The nanobody in this series covers a patch on one face of the target that mixes acidic, basic and greasy features. Helices supply most of it: a row of acidic side chains, a lysine and a few hydrophobic residues. Nearby loops add the rest, including the chain's first residue. The target is the phage integrase N-terminal SAM-like domain from Bacillota. Phage integrases splice viral DNA into a host chromosome.

Everything here about structure or binding is computed; nothing was measured in a lab.

Target sequence: MAIEILKDFEEYLIKEGKMQKTIISYTGDVKMFLDYLKDKGIAFNGNLNRFYITSYKDHLLKENYTISTINKKINSLNAFNQFLILNGLCHERVLAPNKDKIKIAK

Starting nanobody sequence: EVQLVESGGGLVQAGGSLRLSCAASGSISGFREIGWYRQAPGKQRVVVASIRGYGSTEYSNSVKGRFTISRDNAKNTVYLQMNSLKPEDTAVYYCWLRQYTGGDYWGQGTQVTVSS

Folding the sequences together gives this model.
């Protein structure tokens, strides 16, 4: 299931007219997130919840990813959330980029 | 356990229009692709039009510009608007659905006959 969903997400990005660099980046970020869920013993069925998002952000911070990189991954997950809603696999907007992105102090 | 119920077929003169409907019911957990195939007498079943779960549409070359596929997600229903019908459009039209949980589902078909 997750492999077919990820393949169709890539196709969706192509049909949306995204640049190849963006497609590779978004697909890679989503794959990493899905691998994280699998490692936690979660069988991804196409639905998202806030706990998956907050747990993943905490994981990325523990792994010393930069705030810029984490915020880029949030953008990728937001696009994925939209795709899942369009497919009827997810029924709600779980990502809120304004809320989920980590603020960069100046 | 998905059921597909087609409607809207019939007899129409060349140049006329028909609108086919396909209502999906049962254990629908999101669909990967839904659409229409047709089978003319003595020929193989071939794709007419389809719509992906994320909204992208595809058409066979023989129907582009004349047929329009659309859907109503609230009703789990897909439509095929068939305009400028030709005798070669005469066929049994089948609704078809693919889910991410696996398996393809087919309707029983609805006859479309276009007289010259």
């Amino acid at each position: 299931m997750a492999i077919e969903i990820l393949k169709d997400f890539e196709e969706y990005l192509i049909k949306e007219g995204k640049m190849q660099k963006t497609i590779i980046s978004y697909t890679g970020d989503v794959k990493m997130f899905l691998d994280y869920l699998k490692d936690k013993g979660i069988a991804f069925n196409g639905n998202l919840n806030r706990f998956y998002i907050t747990s993943y952000k905490d994981h990325l911070l523990k792994e010393n990813y930069t705030i810029s990189t984490i915020n880029k991954k949030i953008n990728s997950l937001n696009a994925f959330n939209q795709f899942l809603i369009l497919n009827g696999l997810c029924h709600e907007r779980v990502l809120a980029p304004n809320k989920d992105k980590i603020k960069i102090a100046k | 356990e998905v059921q597909l119920v087609e409607s809207g077929g019939g007899l129409v003169q060349a140049g006329g229009s028909l609108r086919l409907s396909c209502a999906a019911s049962g254990s629908i957990s999101g669909f990967r692709e839904i659409g229409w195939y047709r089978q003319a007498p003595g020929k193989q079943r071939v794709v007419v039009a389809s719509i992906r779960g994320y909204g992208s549409t595809e058409y066979s070359n023989s129907v582009k510009g004349r047929f329009t596929i659309s859907r109503d997600n609230a009703k789990n229903t897909v439509y095929l608007q068939m305009n400028s019908l030709k005798p070669e459009d005469t066929a049994v039209y089948y609704c078809w659905l693919r889910q991410y949980t696996g398996g393809d589902y087919w309707g029983q078909g609805t006859q479309v006959t276009v007289s010259s």

Residues are numbered sequentially along each chain, so the nanobody numbers do not follow an antibody scheme.

In the starting model, the binder's Arg32 (CDR1) and Arg52 (CDR2) form salt bridges with the target's acids: Arg32 with Asp8, Arg52 with Asp8 and Glu11. Binder Tyr54 (CDR2) lies against target Tyr12, Lys15, Phe83 and Leu86, and hydrogen-bonds to Glu11. Binder Tyr100 (CDR3) contacts Glu4, Ile5, Asp8 and Leu89, with hydrogen bonds to Asp8 and Asn87. Each variant below is compared with the running best at that point.

## Variant 1: S29F/G53N

Problem: Binder Ser29 (CDR1) only grazes target Leu89, and Gly53 (CDR2) only grazes Leu86 and Asn87. Can a large aromatic ring at 29 and a polar side chain at 53 make more of these spots?

Solution: Predicted binding is reduced, and the starting design stays the running best. The model finds no reliable placement for the variant, so there are no new contacts to interpret. One possible reason is that the added bulk fits poorly in a close-packed spot, but the pair cannot be separated.

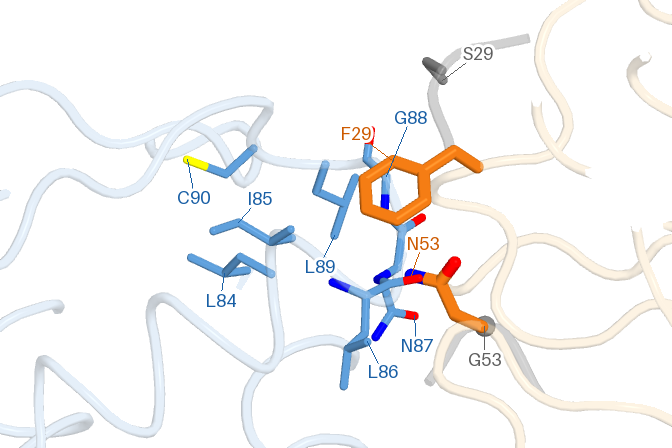
S29F and G53N in orange over the old side chains in gray, laid onto the earlier design's pose, with target residues including Leu86, Asn87 and Leu89 in blue. Each close-up shows one of several predicted models, with close polar atoms joined by dashes; the text counts only contacts that most of the models share.

## Variant 2: S29Y/Y54F

Problem: Position 29 now receives a ring with a hydroxyl, while binder Tyr54 loses its own. Does Tyr54 need that hydroxyl, which hydrogen-bonds to target Glu11?

Solution: This pair is predicted to improve binding, and it becomes the running best. Phe54 gives up the hydrogen bond but still packs on Tyr12, Lys15 and Phe83, and now on Glu11 too. Tyr29 touches Leu89 as lightly as serine did, and binder Glu58 loses its salt bridge with Lys15. A plausible reading is that a nonpolar ring suits the greasy surroundings of position 54, though Tyr29 may share the credit.

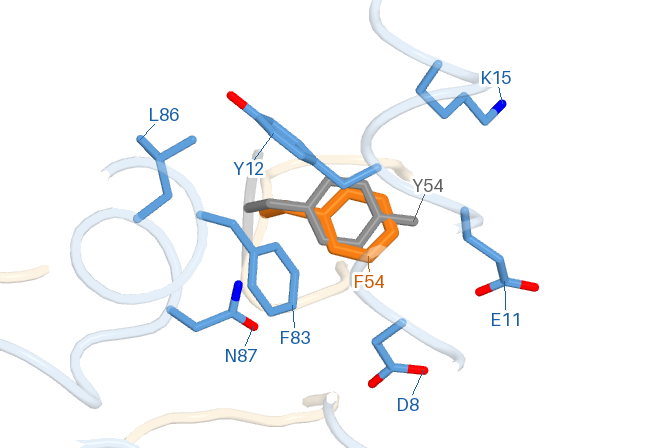
Y54F beside target residues Glu11, Tyr12, Lys15 and Phe83.

## Variant 3: R52K/D104E

Problem: Both substitutions keep their charge. Binder Arg52 bridges target Asp8 and Glu11, while Asp104 (CDR3) has no steady contact with the target. Does the exact shape of either side chain matter?

Solution: Predicted binding is essentially unchanged, and the running best stays in place. Lys52 keeps both salt bridges, and Glu104 remains without a steady contact. Elsewhere, the backbone of Gly53 gains a hydrogen bond to Asn87 and Ser56 gains one to Glu11, while Thr101 loses its packing on Met1. The likely reason for the tie is that the positive charge at 52 is preserved.

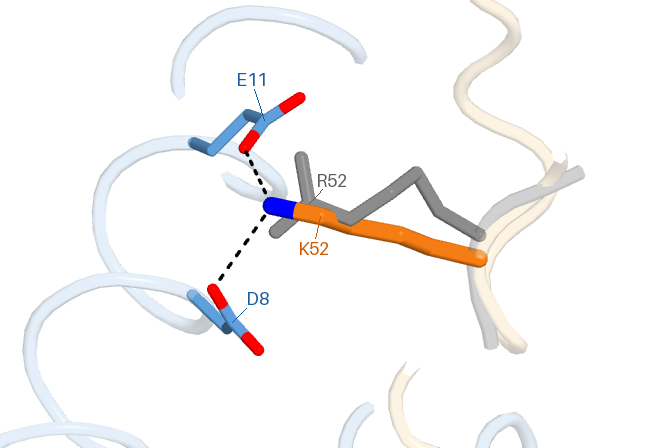
R52K beside target residues Asp8 and Glu11.

## Variant 4: R32I/T101S

Problem: Binder Arg32 packs on target Glu4 and pairs with Asp8, and Thr101 (CDR3) packs on Met1. Can a greasy isoleucine stand in for the arginine while serine trims the threonine?

Solution: Computed binding goes down sharply, and the variant is dropped. No dependable pose emerges, so the replacement contacts are unknown. Isoleucine cannot pair with an acid, which probably leaves Asp8 poorly matched, although T101S changed at the same time.

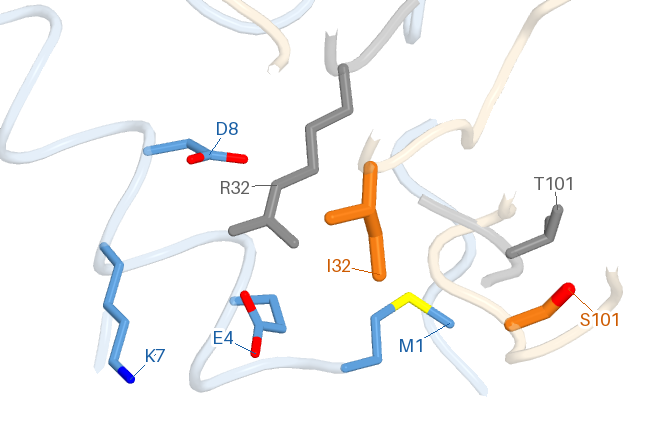
R32I and T101S beside target residues Met1, Glu4 and Asp8.

## Variant 5: I34M/S56L

Problem: Binder Ile34 (CDR1) has no steady contact with the target, and Ser56 (CDR2) just brushes Lys15. What happens with a more flexible side chain at 34 and a larger, greasier one at 56?

Solution: Computed binding goes up, and this variant becomes the running best. Leu56 now packs on Lys15, and Tyr100 adds packing on Asn87, while Thr101 loses its hold on Met1. Met34 still makes no steady contact. Leucine's larger nonpolar surface may help against the carbon chain of Lys15, but a contribution from Met34 cannot be excluded.

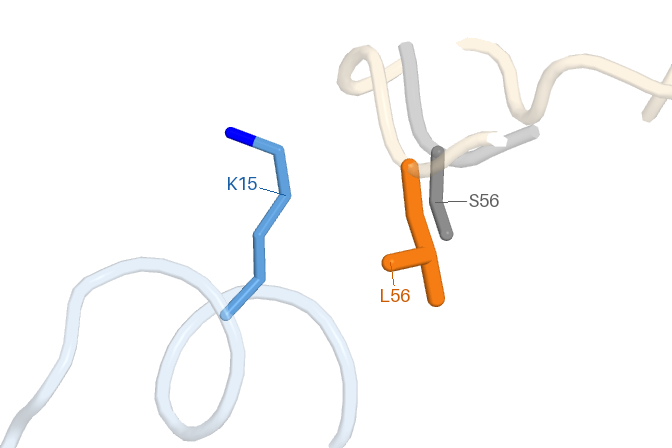
S56L beside target residue Lys15.

## Variant 6: Y29S/F31I/L56S

Problem: Two positions return to serine, and binder Phe31 (CDR1) becomes isoleucine. In the running best, Tyr29 packs on target Met1, Asn45 and Leu89 and hydrogen-bonds to the backbone of Asn45. Are the larger side chains needed?

Solution: The variant is predicted to impair binding and is not kept. Ser29 only skims Leu89. Ser56 still packs on Lys15, and residue 31 keeps its backbone-to-backbone hydrogen bond with Asn87. The clearest loss is therefore around Tyr29, where serine is too small to cover the same surface, but three substitutions share the result.

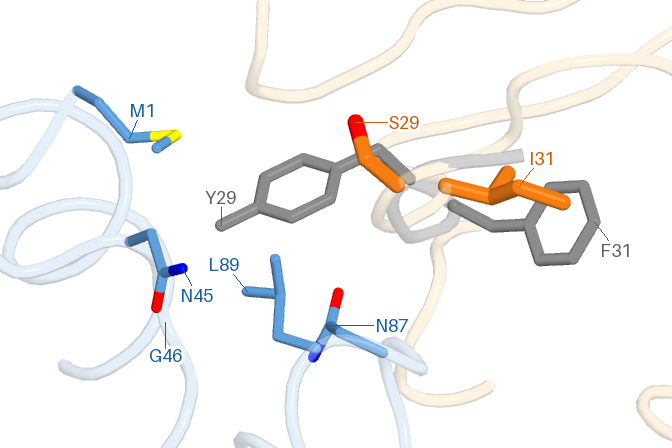
Y29S and F31I beside target residues Met1, Asn45, Asn87 and Leu89.

## Variant 7: G30E/F54E

Problem: Binder Gly30 (CDR1) lightly touches target Asn87, Gly88 and Leu89, while Phe54 packs on Asp8, Glu11, Tyr12, Lys15 and Phe83. Can glutamate work at both positions, perhaps by engaging Lys15?

Solution: The swap is computed to be strongly unfavorable, and the running best stands. The model settles on no trustworthy pose. At position 54, glutamate replaces a nonpolar ring with a negative charge close to Asp8 and Glu11, a likely source of trouble, though G30E may also contribute.

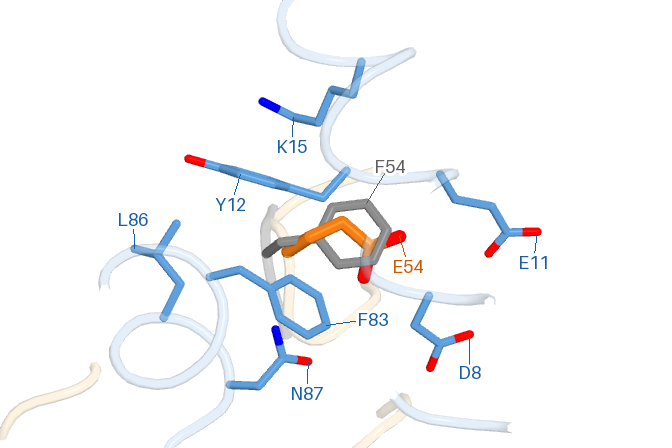
F54E, laid onto the earlier design's pose, beside target residues Asp8, Glu11, Lys15 and Phe83.

## Variant 8: F54R/T101E

Problem: If the target is acidic near position 54, would a positive charge do better there? This variant tests arginine at 54, with glutamate at 101, where threonine brushes Met1.

Solution: Predicted binding is again much reduced, and the variant is set aside. No clear pose is available to show where Arg54 would go. Arginine's charge could suit the acids, but it probably costs too much to give up a nonpolar ring beside Tyr12 and Phe83. T101E may add to the harm.

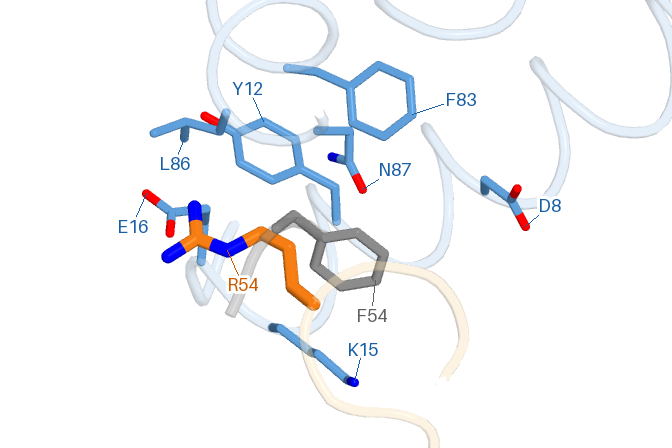
F54R beside target residues Asp8, Tyr12, Lys15 and Phe83.

## Variant 9: Y29F/G55Q

Problem: Removing the hydroxyl from binder Tyr29 tests its hydrogen bond to the backbone of target Asn45. Gly55 (CDR2), which grazes Lys15, gains a long polar side chain. Does either change come free?

Solution: No: computed binding goes down by a wide margin, and the running best is kept. The variant has no well-defined pose. Phenylalanine cannot make the tyrosine's side-chain hydrogen bond, which may matter here, but the bulk added at Gly55 is an equally open explanation.

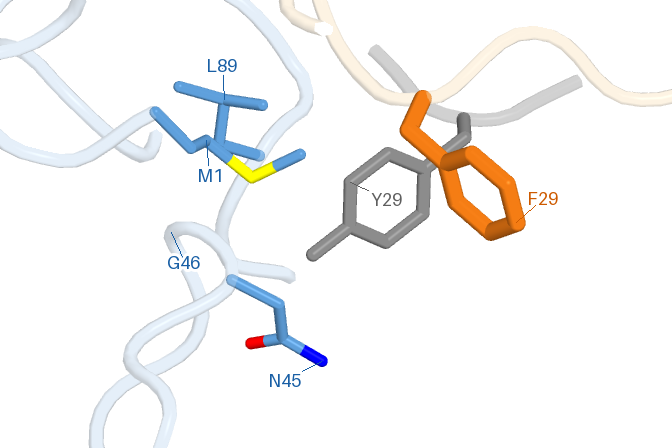
Y29F beside target residues Met1, Asn45 and Leu89.

## Variant 10: Y29H/G30M

Problem: Histidine at 29 is smaller than tyrosine but still aromatic and polar, and methionine at 30 adds greasy reach. Can the neighbor make up for the smaller ring?

Solution: Predicted binding is reduced, so nothing is carried forward. Met30 does pack on target Met1, Asn45 and Leu89, but His29 barely meets Leu89. The backbone of Phe54 gains a hydrogen bond to Asn87, while Phe31 loses its own and Tyr100 stops packing there. It appears that methionine's nonpolar contact does not replace what tyrosine supplied.

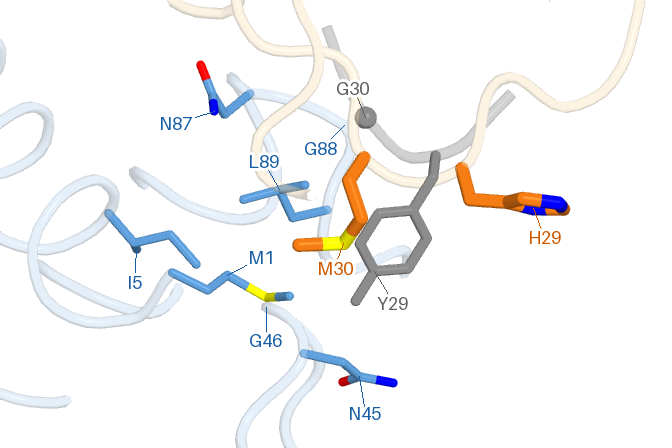
Y29H and G30M beside target residues Met1, Asn45, Asn87 and Leu89.

## Variant 11: F31I/L56S/Y100F

Problem: Binder Tyr100 sits at the center of the CDR3 contact and hydrogen-bonds to target Asp8 and Asn87. Can it lose its hydroxyl while Phe31 and Leu56 are also cut back?

Solution: The combination is computed to be highly unfavorable, and it goes no further. With no firm pose, the contacts cannot show which change does the damage. Losing polar contacts at 100 and nonpolar surface at 56 together is a reasonable suspicion, no more.

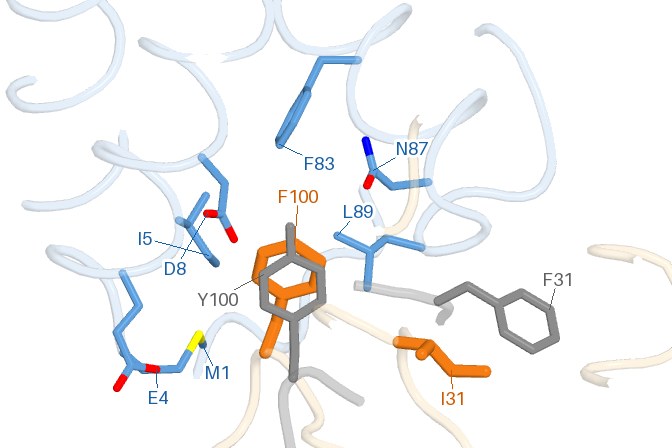
F31I and Y100F beside target residues Glu4, Ile5, Asp8, Asn87 and Leu89.

## Variant 12: R52H/L56R

Problem: Here the positive charge in CDR2 is effectively moved: binder Arg52 becomes histidine, and Leu56 becomes arginine. Can position 56 take over the pairing with the target's acids?

Solution: The move is predicted to impair binding severely, and the running best remains. His52 has no steady contact, so the salt bridges with Asp8 and Glu11 vanish. Arg56 forms one with Glu11 but loses leucine's packing on Lys15. Thr101 regains Met1. Histidine is mostly uncharged near neutral pH, which probably makes it a weak substitute at 52.

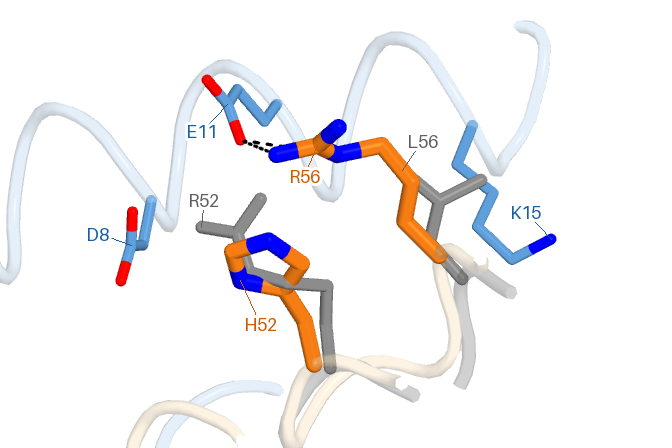
R52H and L56R beside target residues Asp8, Glu11 and Lys15.

## Variant 13: I34 revisited as M34T, with F54H

Problem: Binder Met34 has no steady contact with the target, whereas Phe54 has many. Will a smaller polar residue at 34 and a polar ring at 54 be tolerated?

Solution: Computed binding goes down heavily, and the variant is discarded. His54 packs only on Tyr12 and Phe83, losing Asp8, Glu11 and Lys15. Tyr29 also loses Met1 and its hydrogen bond to the Asn45 backbone, while framework Asn73 gains one to the Leu86 backbone. Histidine's smaller, more polar ring probably suits this spot less well, though M34T could act indirectly.

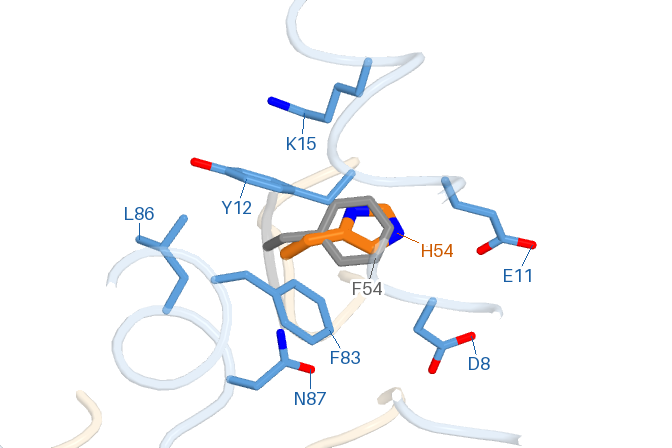
F54H beside target residues Asp8, Glu11, Tyr12, Lys15 and Phe83.

## Variant 14: G30P/R52S

Problem: Proline would stiffen CDR1 at binder Gly30, and serine would remove the charge at Arg52. Can the interface absorb both?

Solution: It is predicted to bind far less well, and the running best is unchanged. The model offers no convincing pose. Serine cannot form salt bridges with Asp8 and Glu11, a likely part of the loss, but proline's rigidity may matter as well.

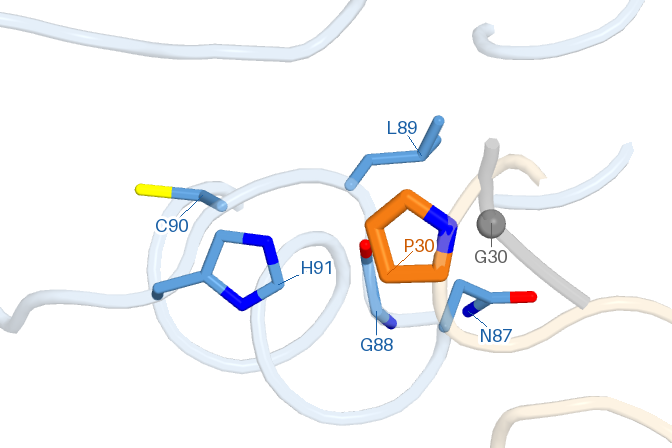
G30P, laid onto the earlier design's pose, beside target residues Asn87, Gly88 and Leu89.

## Variant 15: Y29W/Y100F

Problem: Tryptophan keeps a large aromatic ring at 29, and phenylalanine keeps the ring at 100 without its hydroxyl. Is aromatic surface enough at both positions?

Solution: Predicted binding is roughly unchanged, so the running best is retained. Phe100 keeps all of tyrosine's packing but loses the hydrogen bonds to Asp8 and Asn87. Trp29 only lightly touches Asn45 and Leu89. These losses would suggest a weaker design, so the contacts do not explain the tie.

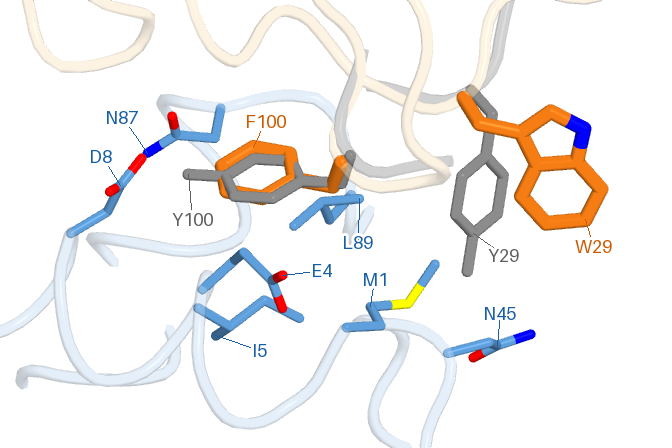
Y29W and Y100F beside target residues Ile5, Asp8, Asn45, Asn87 and Leu89.

## Variant 16: F31I/T101S

Problem: Binder Phe31 meets target Asn87 through its backbone, and Thr101 only brushes Met1. Does either side chain matter much?

Solution: Computed binding holds about level, and the running best stays. Ile31 now merely touches Asn87, without the backbone hydrogen bond. Ser101 still grazes Met1, and Tyr29 loses its packing there. The simplest inference is that neither side chain contributes much, although opposing effects could cancel.

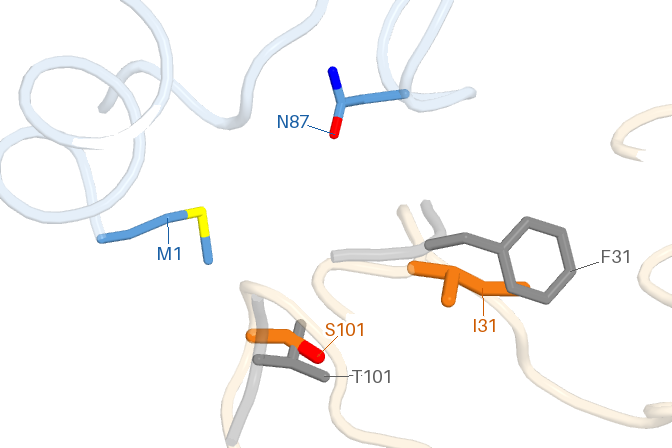
F31I and T101S beside target residues Met1 and Asn87.

## Variant 17: Y29A/L56D/Y100L

Problem: This variant removes the aromatic rings at binder positions 29 and 100 and puts a negative charge at 56, where leucine packs on Lys15. Could an aspartate–lysine attraction compensate?

Solution: Predicted binding is greatly reduced, and the variant is rejected. No stable picture of the interface emerges, so any pairing with Lys15 remains unseen. Losing two aromatic rings at once is a likely contributor, but the three changes cannot be ranked.

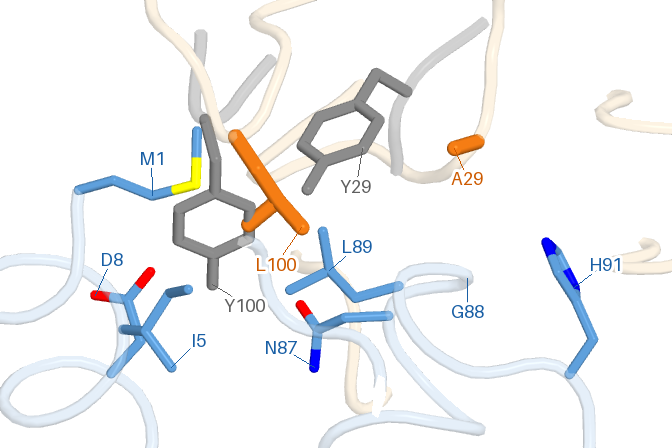
Y29A and Y100L, laid onto the earlier design's pose, beside target residues Met1, Ile5, Asp8 and Leu89.

## Variant 18: F31I/R52K/Q99K

Problem: Isoleucine returns at 31 and lysine at 52, now joined by lysine at binder Gln99 (CDR3), which has no steady contact with the target. What do they do together?

Solution: The trio is computed to be favorable and becomes the running best. Lys52 keeps both salt bridges and also packs on Asp8. Tyr29 gains a hydrogen bond to the Leu89 backbone, and the backbones of Gly53 and Phe54 each gain one to Asn87. In exchange, Ile31 only touches Asn87, Tyr29 loses Met1 and Tyr100 loses its packing on Asn87. Lys99 still has no steady contact, and the contacts do not show which substitution drives the gain.

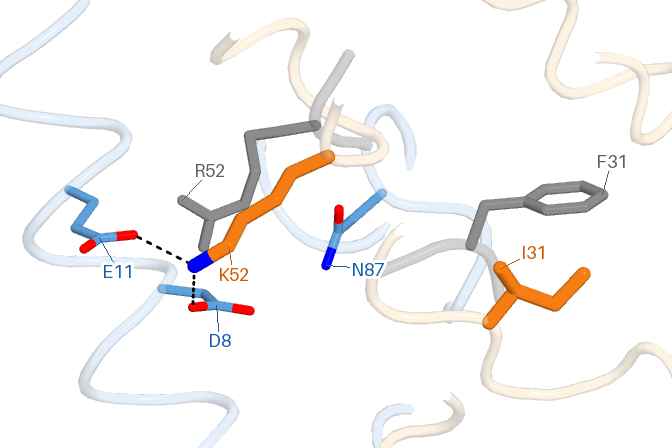
F31I and R52K beside target residues Asp8, Glu11 and Asn87.

## The final design

The overall best is variant 18, which carries S29Y, F31I, I34M, R52K, Y54F, S56L and Q99K. Its predicted binding is far better than the starting design's, with moderate confidence in the modelled interface.

Final nanobody sequence: EVQLVESGGGLVQAGGSLRLSCAASGSIYGIREMGWYRQAPGKQRVVVASIKGFGLTEYSNSVKGRFTISRDNAKNTVYLQMNSLKPEDTAVYYCWLRKYTGGDYWGQGTQVTVSS

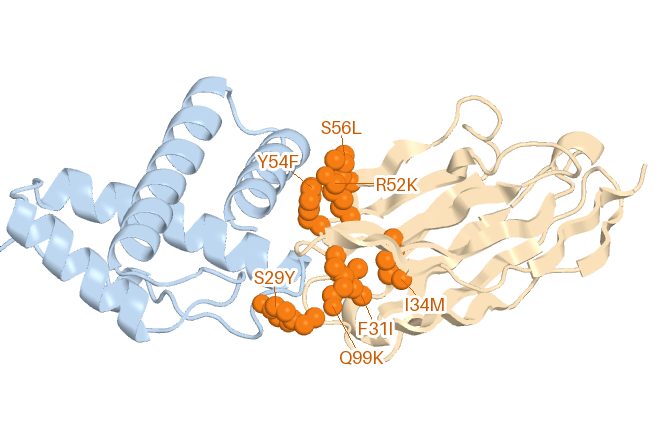
The whole final complex, with the target in pale blue, the binder in pale orange and the side chains that differ from the start as orange spheres.

## What this target wants from a binder

The predictions favor a positive charge at binder position 52, facing target Asp8 and Glu11. Lysine and arginine both serve, while the variants with histidine or serine fall far behind, each with a partner change. Arg32 appears to play a similar role beside Glu4 and Asp8. Its only replacement, isoleucine, failed alongside T101S, and T101S was later tolerated in another pairing.

Position 54 favors a nonpolar aromatic ring against Tyr12, Lys15 and Phe83. Phenylalanine is in the best design, and glutamate, arginine and histidine all appear in strongly weakened variants. At 56, leucine is the favored choice over Lys15; serine, arginine and aspartate appear only in losing combinations once leucine is in place.

Position 29 favors tyrosine, near Asn45 and Leu89. Tryptophan held level in one pairing, while phenylalanine, histidine, serine and alanine all came with losses. At 100, keep an aromatic ring: tyrosine is the safe choice, phenylalanine gave mixed results, and leucine appeared only in a poor variant.

The predictions also advise caution with Gly30, Gly53 and Gly55, since every substitution tried there sat in a losing variant, though never alone. Position 31 looks more forgiving, accepting isoleucine in the best design. Overall, the favored recipe is positive charge toward the acids, greasy or aromatic surface around Lys15 and Phe83, and little added bulk at the glycines.